# A nanobody against the Paraglomus protein 10634_t:CDS:1

The target is 10634_t:CDS:1 from Paraglomus, possibly a single domain of that protein. All complexes here are computer models, and all binding outcomes are predictions drawn from them.

Target sequence: MSVQKTTPLLRSERDLCYNFRDLYFSCLEKAGIEDPTKVEEDKVLRKKAETFGCLKKNDQYKRACPSSWVKYFNKKVILEKQRQAILDQINAEKQAT

Starting nanobody: QVQLVESGGGLVQAGGSLRLSCAASGRTSSIFVTAWFRQAPGKEREFVAAVVSGGPTFYADSVKGRFTISRDNAKNTVFLQMNSLKPEDTAVYYCAAAETSLGSVDPSGYSYWGQGTQVTVSS

This is the structural model for those sequences.
């Protein structure tokens, strides 16, 4: 389902990729799934994603985006959540005075 | 796997209209993008229009405002409505389908092709 492309994407292709990516990530958030990289590896998370209709959105996302971009975007979600959790901990410690 | 059959081509006067059809059969659920390309004698195939399953449509600049691509979900059929036809629209029109939207303006991005239908626009 993922596609490899050797030339730069057209703006329309990039915008389509971003739109389906955002629909998929929004679906995962509503389903309470924090880590997109685990959806295909974990039967419980995959079933949860399926129940919320996120697997169809994942298919569209993978068909619209280069495979390397899919890997990057999925990993970035969890890295950004980890970064934000650290910042929240720092802020909470400052306010615990 | 997937078979595509075009129909609706023919001879038409400049300023006239034609509607092309592309009927898909086989594993049609694998289709993500359906597009029309055209090829005039001595020229390379060029992108005309595309429709993404559950998504938008795209047009070459030369046909915007004159051509409309649409899909009949019930019949697995994609249409190209061609209005205000010009002699330079004369070509063999090909239906093509792909499992991805990447390279969708390039013929090499498409795995399935119809045999083509001739459109001739006389002055």
């Amino acid at each position: 389902m993922s596609v490899q492309k050797t030339t730069p994407l057209l703006r329309s292709e990039r915008d389509l990729c971003y739109n389906f990516r955002d629909l998929y990530f929004s679906c995962l958030e509503k389903a309470g799934i924090e880590d997109p990289t685990k959806v295909e590896e974990d039967k419980v998370l995959r079933k949860k994603a399926e129940t919320f209709g996120c697997l169809k959105k994942n298919d569209q996302y993978k068909r619209a985006c280069p495979s390397s971009w899919v890997k990057y975007f999925n990993k970035k979600v969890i890295l950004e959540k980890q970064r934000q959790a650290i910042l929240d901990q720092i802020n909470a410690e400052k306010q615990a005075t | 796997q997937v078979q595509l059959v075009e129909s609706g081509g023919g001879l038409v006067q400049a300023g006239g209209s034609l509607r092309l059809s592309c009927a898909a059969s086989g594993r049609t659920s694998s289709i993500f993008v359906t597009a029309w390309f055209r090829q005039a004698p001595g020229k390379e195939r060029e992108f005309v229009a595309a429709v993404v399953s559950g998504g938008p449509t795209f047009y070459a600049d030369s046909v915007k405002g004159r051509f409309t691509i649409s899909r009949d979900n019930a019949k697995n059929t994609v249409f190209l409505q061609m209005n205000s036809l010009k002699p330079e629209d004369t070509a063999v029109y090909y239906c093509a389908a792909a499992e991805t939207s990447l390279g969708s303006v390039d013929p090499s991005g498409y795995s399935y092709w119809g045999q083509g239908t001739q459109v001739t626009v006389s002055s």

Residues are numbered sequentially along each chain, not by an antibody scheme. The nanobody starts out against the target's helical residues Ser12, Glu13, Leu16, Phe20, Gln60, Arg63 and Ala64, and neighboring loops. In CDR1, Phe32 rests against target Phe20, Gln60, Arg63 and Ala64. In CDR2, Val52 covers target Leu16 and Phe20, Pro56 meets Leu16, and Phe58 meets Ser12. In CDR3, Leu102 lies against target Val3, Leu9, Cys65 and Pro66. The backbones of binder Ser30, Glu99 and Ser101 hydrogen-bond to target Arg63, and those of Gly103 and Ser104 to Glu13.

Each trial makes substitutions in the nanobody and is compared with the parent, the best design so far.

## Trial 1: p.Ser30Ala and p.Leu102Ile

With p.Ser30Ala and p.Leu102Ile together, predicted affinity increases. Ala30 keeps the CDR1 backbone bond to target Arg63, which needs no hydroxyl. Ile102 stays against target Leu9 and Pro66 but leaves Val3 and Cys65, and binder Glu99 loses its bond to Arg63. These contacts do not explain the gain, and neither substitution can be credited alone. Both enter the parent.

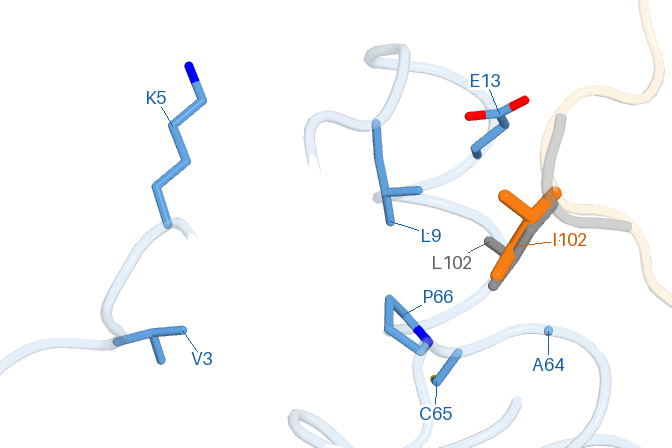
The p.Leu102Ile site near target Leu9, Cys65 and Pro66, with the old side chain gray, the new one orange and target residues blue. The close-ups each come from a single predicted structure, whose polar contacts are dashed; a bond that most other predictions lack is treated as absent in the text.

## Trial 2: p.Pro56Ile

The p.Pro56Ile variant is predicted to bind worse. Isoleucine keeps proline's contact with target Leu16 and adds Phe20. Elsewhere, binder Ser104 gains a backbone bond to target Glu13, while Ser53 loses one to Gln60. Proline's rigid ring may support the shape of CDR2 in a way that extra hydrophobic contact cannot replace. Pro56 stays.

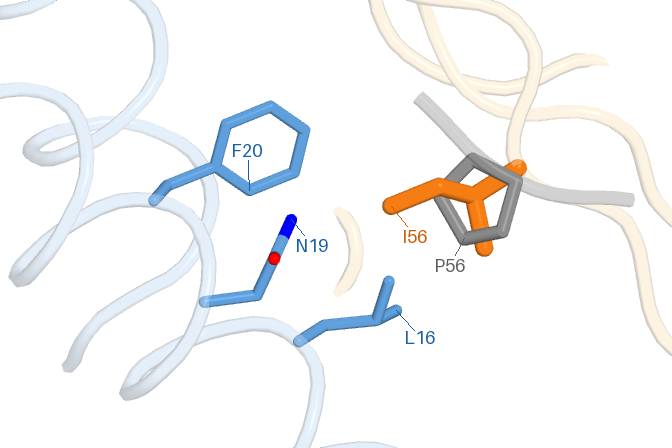
Substitution p.Pro56Ile beside target Leu16, Asn19 and Phe20.

## Trial 3: p.Phe32Val and p.Thr100Asn

Combining p.Phe32Val and p.Thr100Asn sharply decreases predicted affinity. The variant cannot be placed reliably on the target, so its contacts are unknown. In the parent, Phe32 spans target Phe20, Gln60, Arg63 and Ala64, whereas Thr100 only grazes Arg63. Losing the broad ring is a plausible cause, though the two effects cannot be separated. Neither substitution is kept.

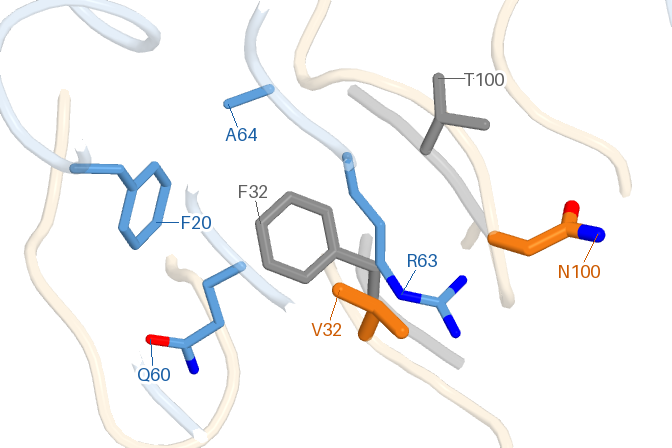
Substitutions p.Phe32Val and p.Thr100Asn with target Phe20, Gln60, Arg63 and Ala64.

## Trial 4: p.Ser104Leu

Predicted affinity increases substantially with p.Ser104Leu in CDR3. The parent's serine hardly reaches target Glu13, whereas Leu104 bonds to it through the backbone. Binder Phe58 also settles against target Ser12 and Leu16, although Ser53 loses its bond to Gln60. Leucine's side chain cannot hydrogen-bond, so it may help by seating CDR3 and CDR2 against the helix. This variant becomes the parent.

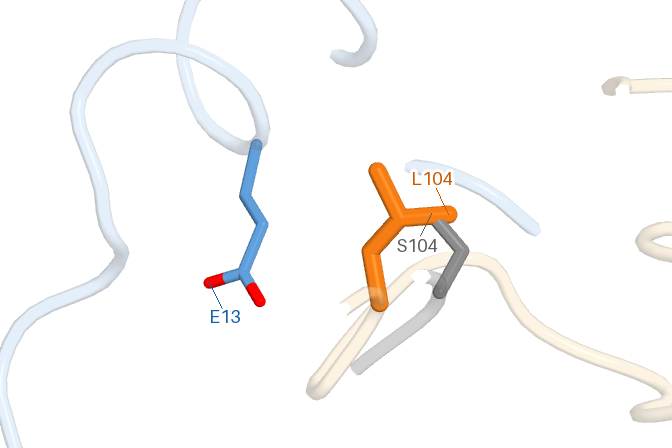
Substitution p.Ser104Leu next to target Glu13.

## Trial 5: p.Ser53His

Introducing p.Ser53His leaves predicted affinity essentially unchanged. Ser53, in CDR2, only brushes target Phe20 and Gln60. His53 bonds to Gln60, but through its backbone, as serine does in earlier models, so the ring seems to offer little. The parent stands.

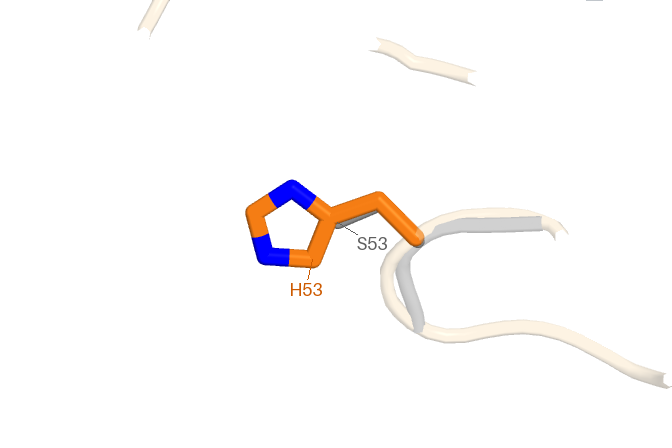
Substitution p.Ser53His, with no target residue near enough to draw.

## Trial 6: p.Ser101Ala

With p.Ser101Ala, the nanobody is predicted to bind worse. The backbone-to-backbone bond with target Arg63 survives, but the surrounding CDR3 contacts shift. Thr100 trades its bond to the Arg63 backbone for packing, Ile102 moves from target Leu9 to Cys65, and Gly103 loses its bond to Glu13 as Leu104 presses against that residue. The serine hydroxyl may help organize the loop, and Ser101 is retained.

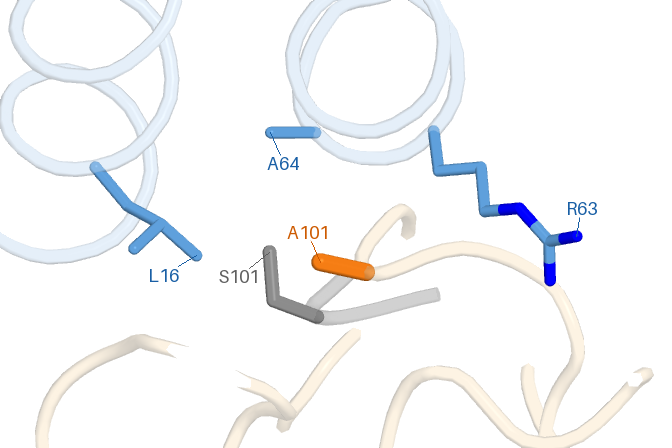
Substitution p.Ser101Ala among target Leu16, Arg63 and Ala64.

## Trial 7: p.Phe32His and p.Gly103Tyr

The variant carrying p.Phe32His and p.Gly103Tyr is predicted to bind much worse. No dependable binding arrangement emerges. Histidine brings a smaller, more polar ring to the site beside target Phe20 and Ala64, while tyrosine adds bulk where the glycine backbone bonds to target Glu13. Either could be disruptive, and both are discarded.

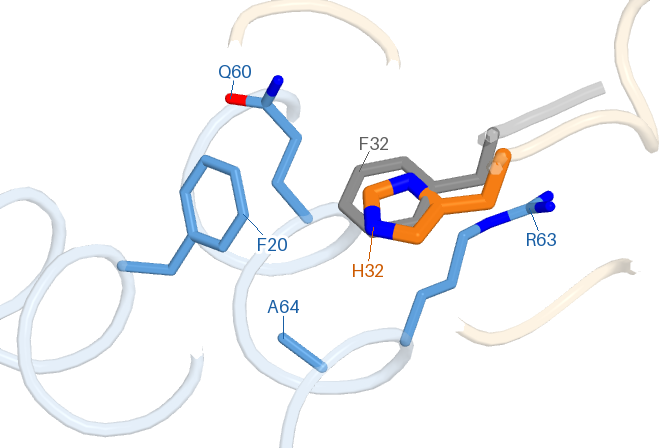
The p.Phe32His site with target Phe20, Gln60, Arg63 and Ala64.

## Trial 8: p.Ser101Ile

Under p.Ser101Ile, predicted affinity decreases steeply. Isoleucine preserves the backbone bond to target Arg63 and reaches Leu16. As with alanine, however, binder Thr100 trades its hydrogen bond for packing, Ile102 leaves target Leu9, and Leu104 leans on Glu13. A branched side chain may crowd the loop in addition to removing the hydroxyl. The parent keeps serine.

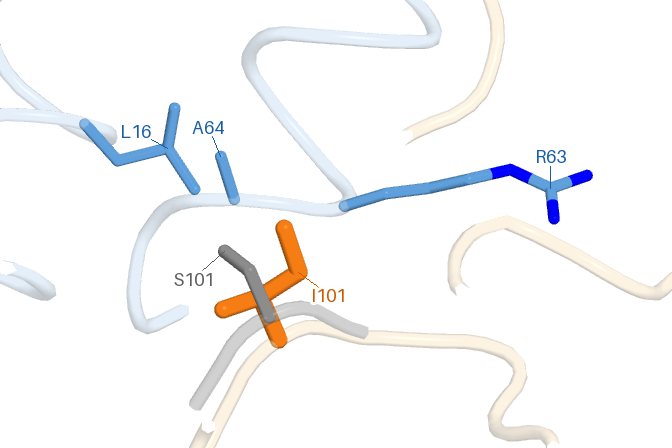
Substitution p.Ser101Ile among target Leu16, Arg63 and Ala64.

## Trial 9: p.Val105Phe

The p.Val105Phe variant is predicted to bind better. Valine scarcely meets target Leu10, whereas phenylalanine lies against both Leu10 and Ser12. The larger ring probably buries surface at this edge of the site that valine leaves exposed. The gain comes even though binder Leu104 loses its backbone bond to target Glu13. Phe105 joins the parent.

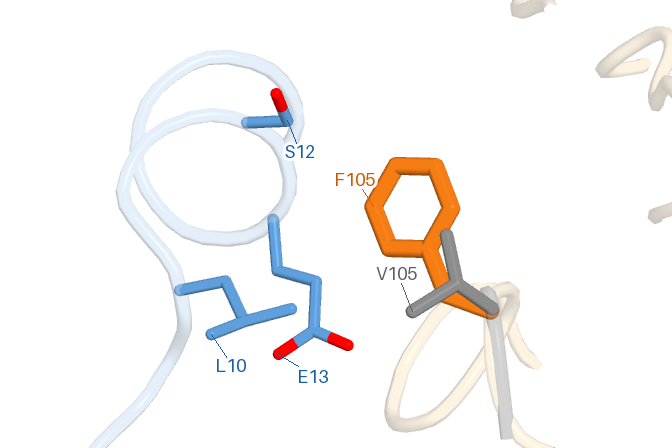
Substitution p.Val105Phe beside target Leu10, Ser12 and Glu13.

## Trial 10: p.Ser101Leu

A large decrease in predicted affinity follows p.Ser101Leu. Leucine holds the backbone bond to target Arg63 and adds contact with Leu16 and Ala64, while binder Leu104 engages Glu13 more closely. Yet Thr100 loses its bond to the Arg63 backbone, as with the other replacements here. Position 101 appears to suit a small polar residue, even with hydrophobic partners within reach. Leucine is dropped.

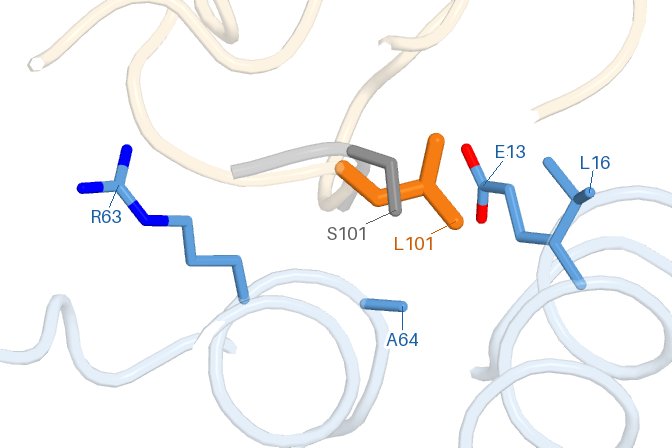
Substitution p.Ser101Leu with target Glu13, Leu16, Arg63 and Ala64.

## Trial 11: p.Leu104Arg

With p.Leu104Arg, the design is predicted to bind far worse. Leucine lies lightly against target Glu13 and Leu16. Arginine hydrogen-bonds to Ser12 and forms no salt bridge with Glu13. Binder Ser53 regains its bond to Gln60, but Phe58 comes off Leu16 and Phe105 off Ser12. The long, charged side chain seems to unsettle the neighboring aromatic packing, so Leu104 remains.

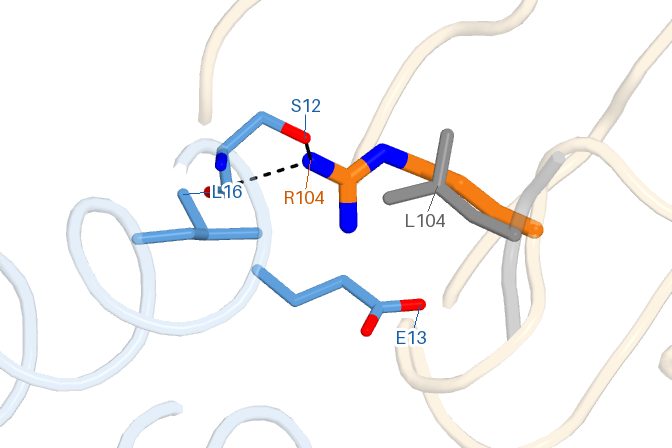
Substitution p.Leu104Arg near target Ser12, Glu13 and Leu16.

## Trial 12: p.Ser53Gly and p.Leu104Glu

Pairing p.Ser53Gly with p.Leu104Glu greatly decreases predicted affinity. Both positions keep only their faint contacts, and binder Ile102 gains target Ala64 and Cys65, so the contacts offer no clear explanation. Glu104 could be repelled by target Glu13 and poorly matched to Leu16, but Gly53 might also loosen CDR2. Neither is carried forward.

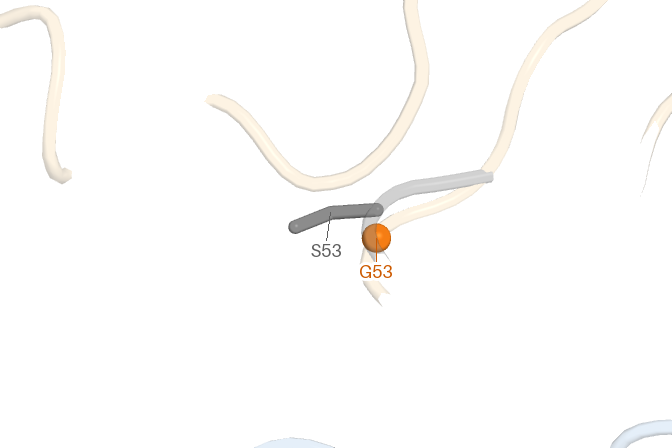
The p.Ser53Gly site, with no target residue in drawing range.

## Trial 13: p.Ile102Leu

The reversion p.Ile102Leu is predicted to bind about as well as the parent. Leucine keeps target Leu9 and Pro66 and recovers Cys65. Binder Ser53 and Leu104 gain backbone bonds, while Thr100 loses its bond to target Arg63, so that loss alone need not be costly. This nonpolar patch seems to accept either isomer. Ile102 stays.

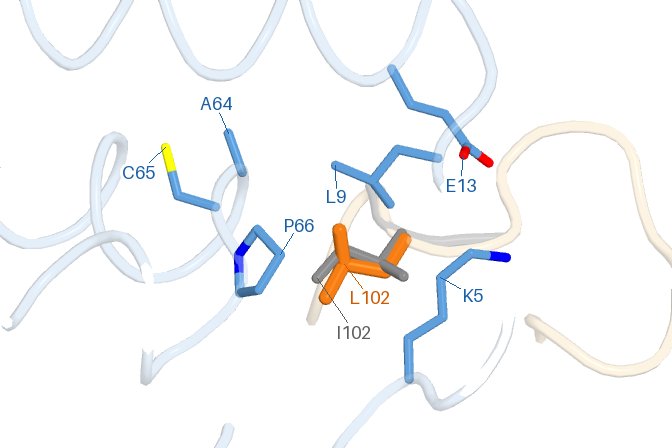
Substitution p.Ile102Leu near target Leu9, Cys65 and Pro66.

## Trial 14: p.Phe58Tyr

Predicted affinity holds roughly steady with p.Phe58Tyr. Phenylalanine rests on target Leu16, while tyrosine only skims Ser12 and Leu16. Backbone bonds from binder Ser53 to target Gln60 and from Leu104 to Glu13 return, perhaps offsetting the looser fit. The parent retains Phe58.

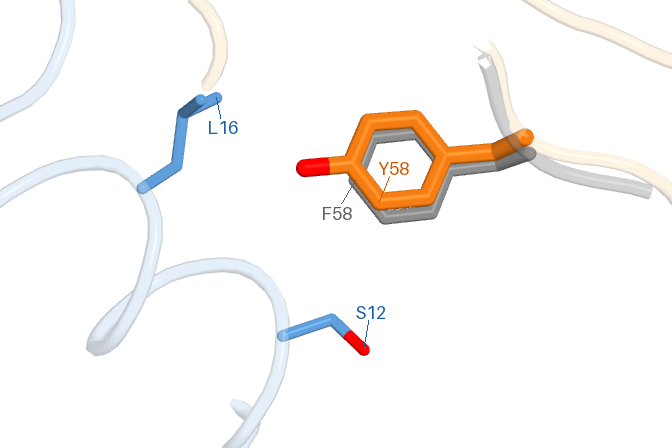
Substitution p.Phe58Tyr beside target Ser12 and Leu16.

## Trial 15: p.Ser29Asp and p.Ser53Ala

Together, p.Ser29Asp and p.Ser53Ala make little difference to predicted affinity. Asp29 stays at the fringe of target Arg63 and forms no salt bridge despite its complementary charge. Ala53, like serine, lies at the margin of Phe20 and Gln60. Binder Leu104 regains its bond to Glu13 without evident benefit, and neither substitution is adopted.

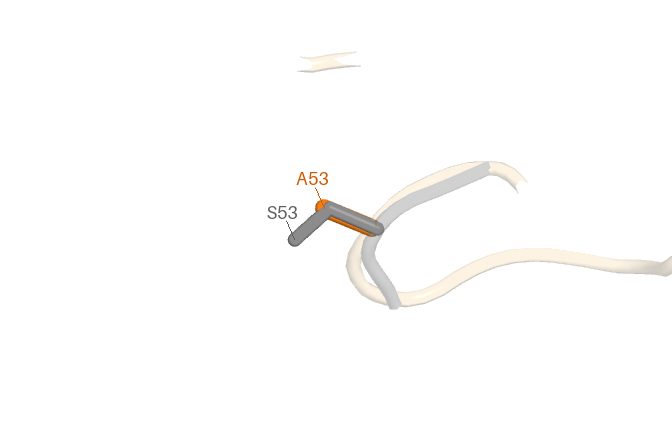
The p.Ser53Ala site, with no target residue close enough to show.

## Trial 16: p.Gly54Asn

The p.Gly54Asn variant has about the same predicted affinity as the parent. Glycine makes glancing contact with target Phe20 and Gln60. Asparagine finds no lasting partner, although neighboring Ser53 bonds to Gln60. This part of CDR2 seems peripheral, and Gly54 is kept.

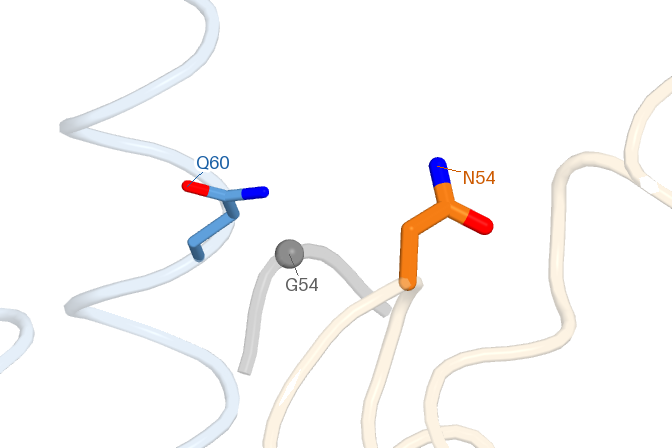
Substitution p.Gly54Asn near target Gln60.

## Trial 17: p.Phe58Asn and p.Glu99Arg

With p.Phe58Asn and p.Glu99Arg, predicted affinity decreases. Asn58 gives up the packing against target Leu16. Arg99 preserves the backbone bond to target Arg63 but puts a like charge nearby. Either change could account for the decline, which added backbone bonds from binder Ser29 and Leu104 do not prevent. The parent is unchanged.

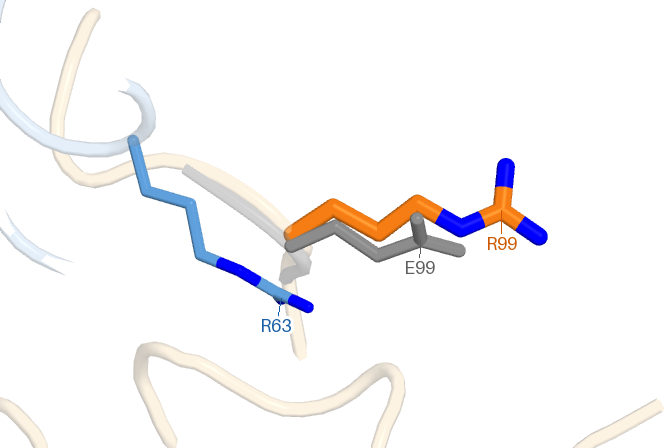
The p.Glu99Arg site beside target Arg63.

## The resulting design

The best design is the variant from trial 9, carrying p.Ser30Ala, p.Leu102Ile, p.Ser104Leu and p.Val105Phe. It is predicted to bind far better than the starting nanobody, and its interface is modeled with confidence.

Final sequence: QVQLVESGGGLVQAGGSLRLSCAASGRTSAIFVTAWFRQAPGKEREFVAAVVSGGPTFYADSVKGRFTISRDNAKNTVFLQMNSLKPEDTAVYYCAAAETSIGLFDPSGYSYWGQGTQVTVSS

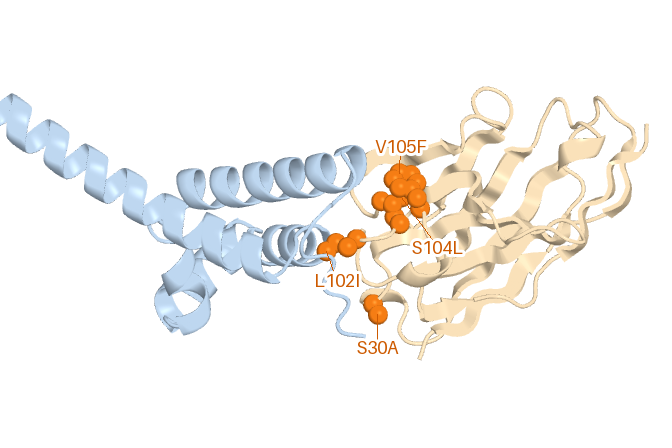
The final complex, with the target pale blue, the binder pale orange and side chains that differ from the start as orange spheres.

## What the predictions favor

The predictions favor nonpolar side chains arranged around backbone hydrogen bonds. Binder Phe32, Val52, Pro56 and Phe58 cover the helical surface around target Leu16 and Phe20, with tyrosine tolerated at 58. In CDR3, isoleucine or leucine at 102 suits target Leu9 and Pro66, leucine suits 104, and phenylalanine at 105 covers target Leu10 and Ser12. Target Arg63 is held by bonds from binder Ala30, Glu99, Thr100 and Ser101, and Glu13 by the backbone of Gly103.

The models argue against replacing Ser101 with a nonpolar residue, especially a bulky one, against isoleucine at 56, and against arginine and possibly glutamate at 104. Phe32 and Gly103 are safest left alone, although the evidence comes only from paired substitutions. Positions 29, 53 and 54 show little to gain. Throughout, an added contact is a poor guide to predicted affinity unless the neighboring contacts are considered too.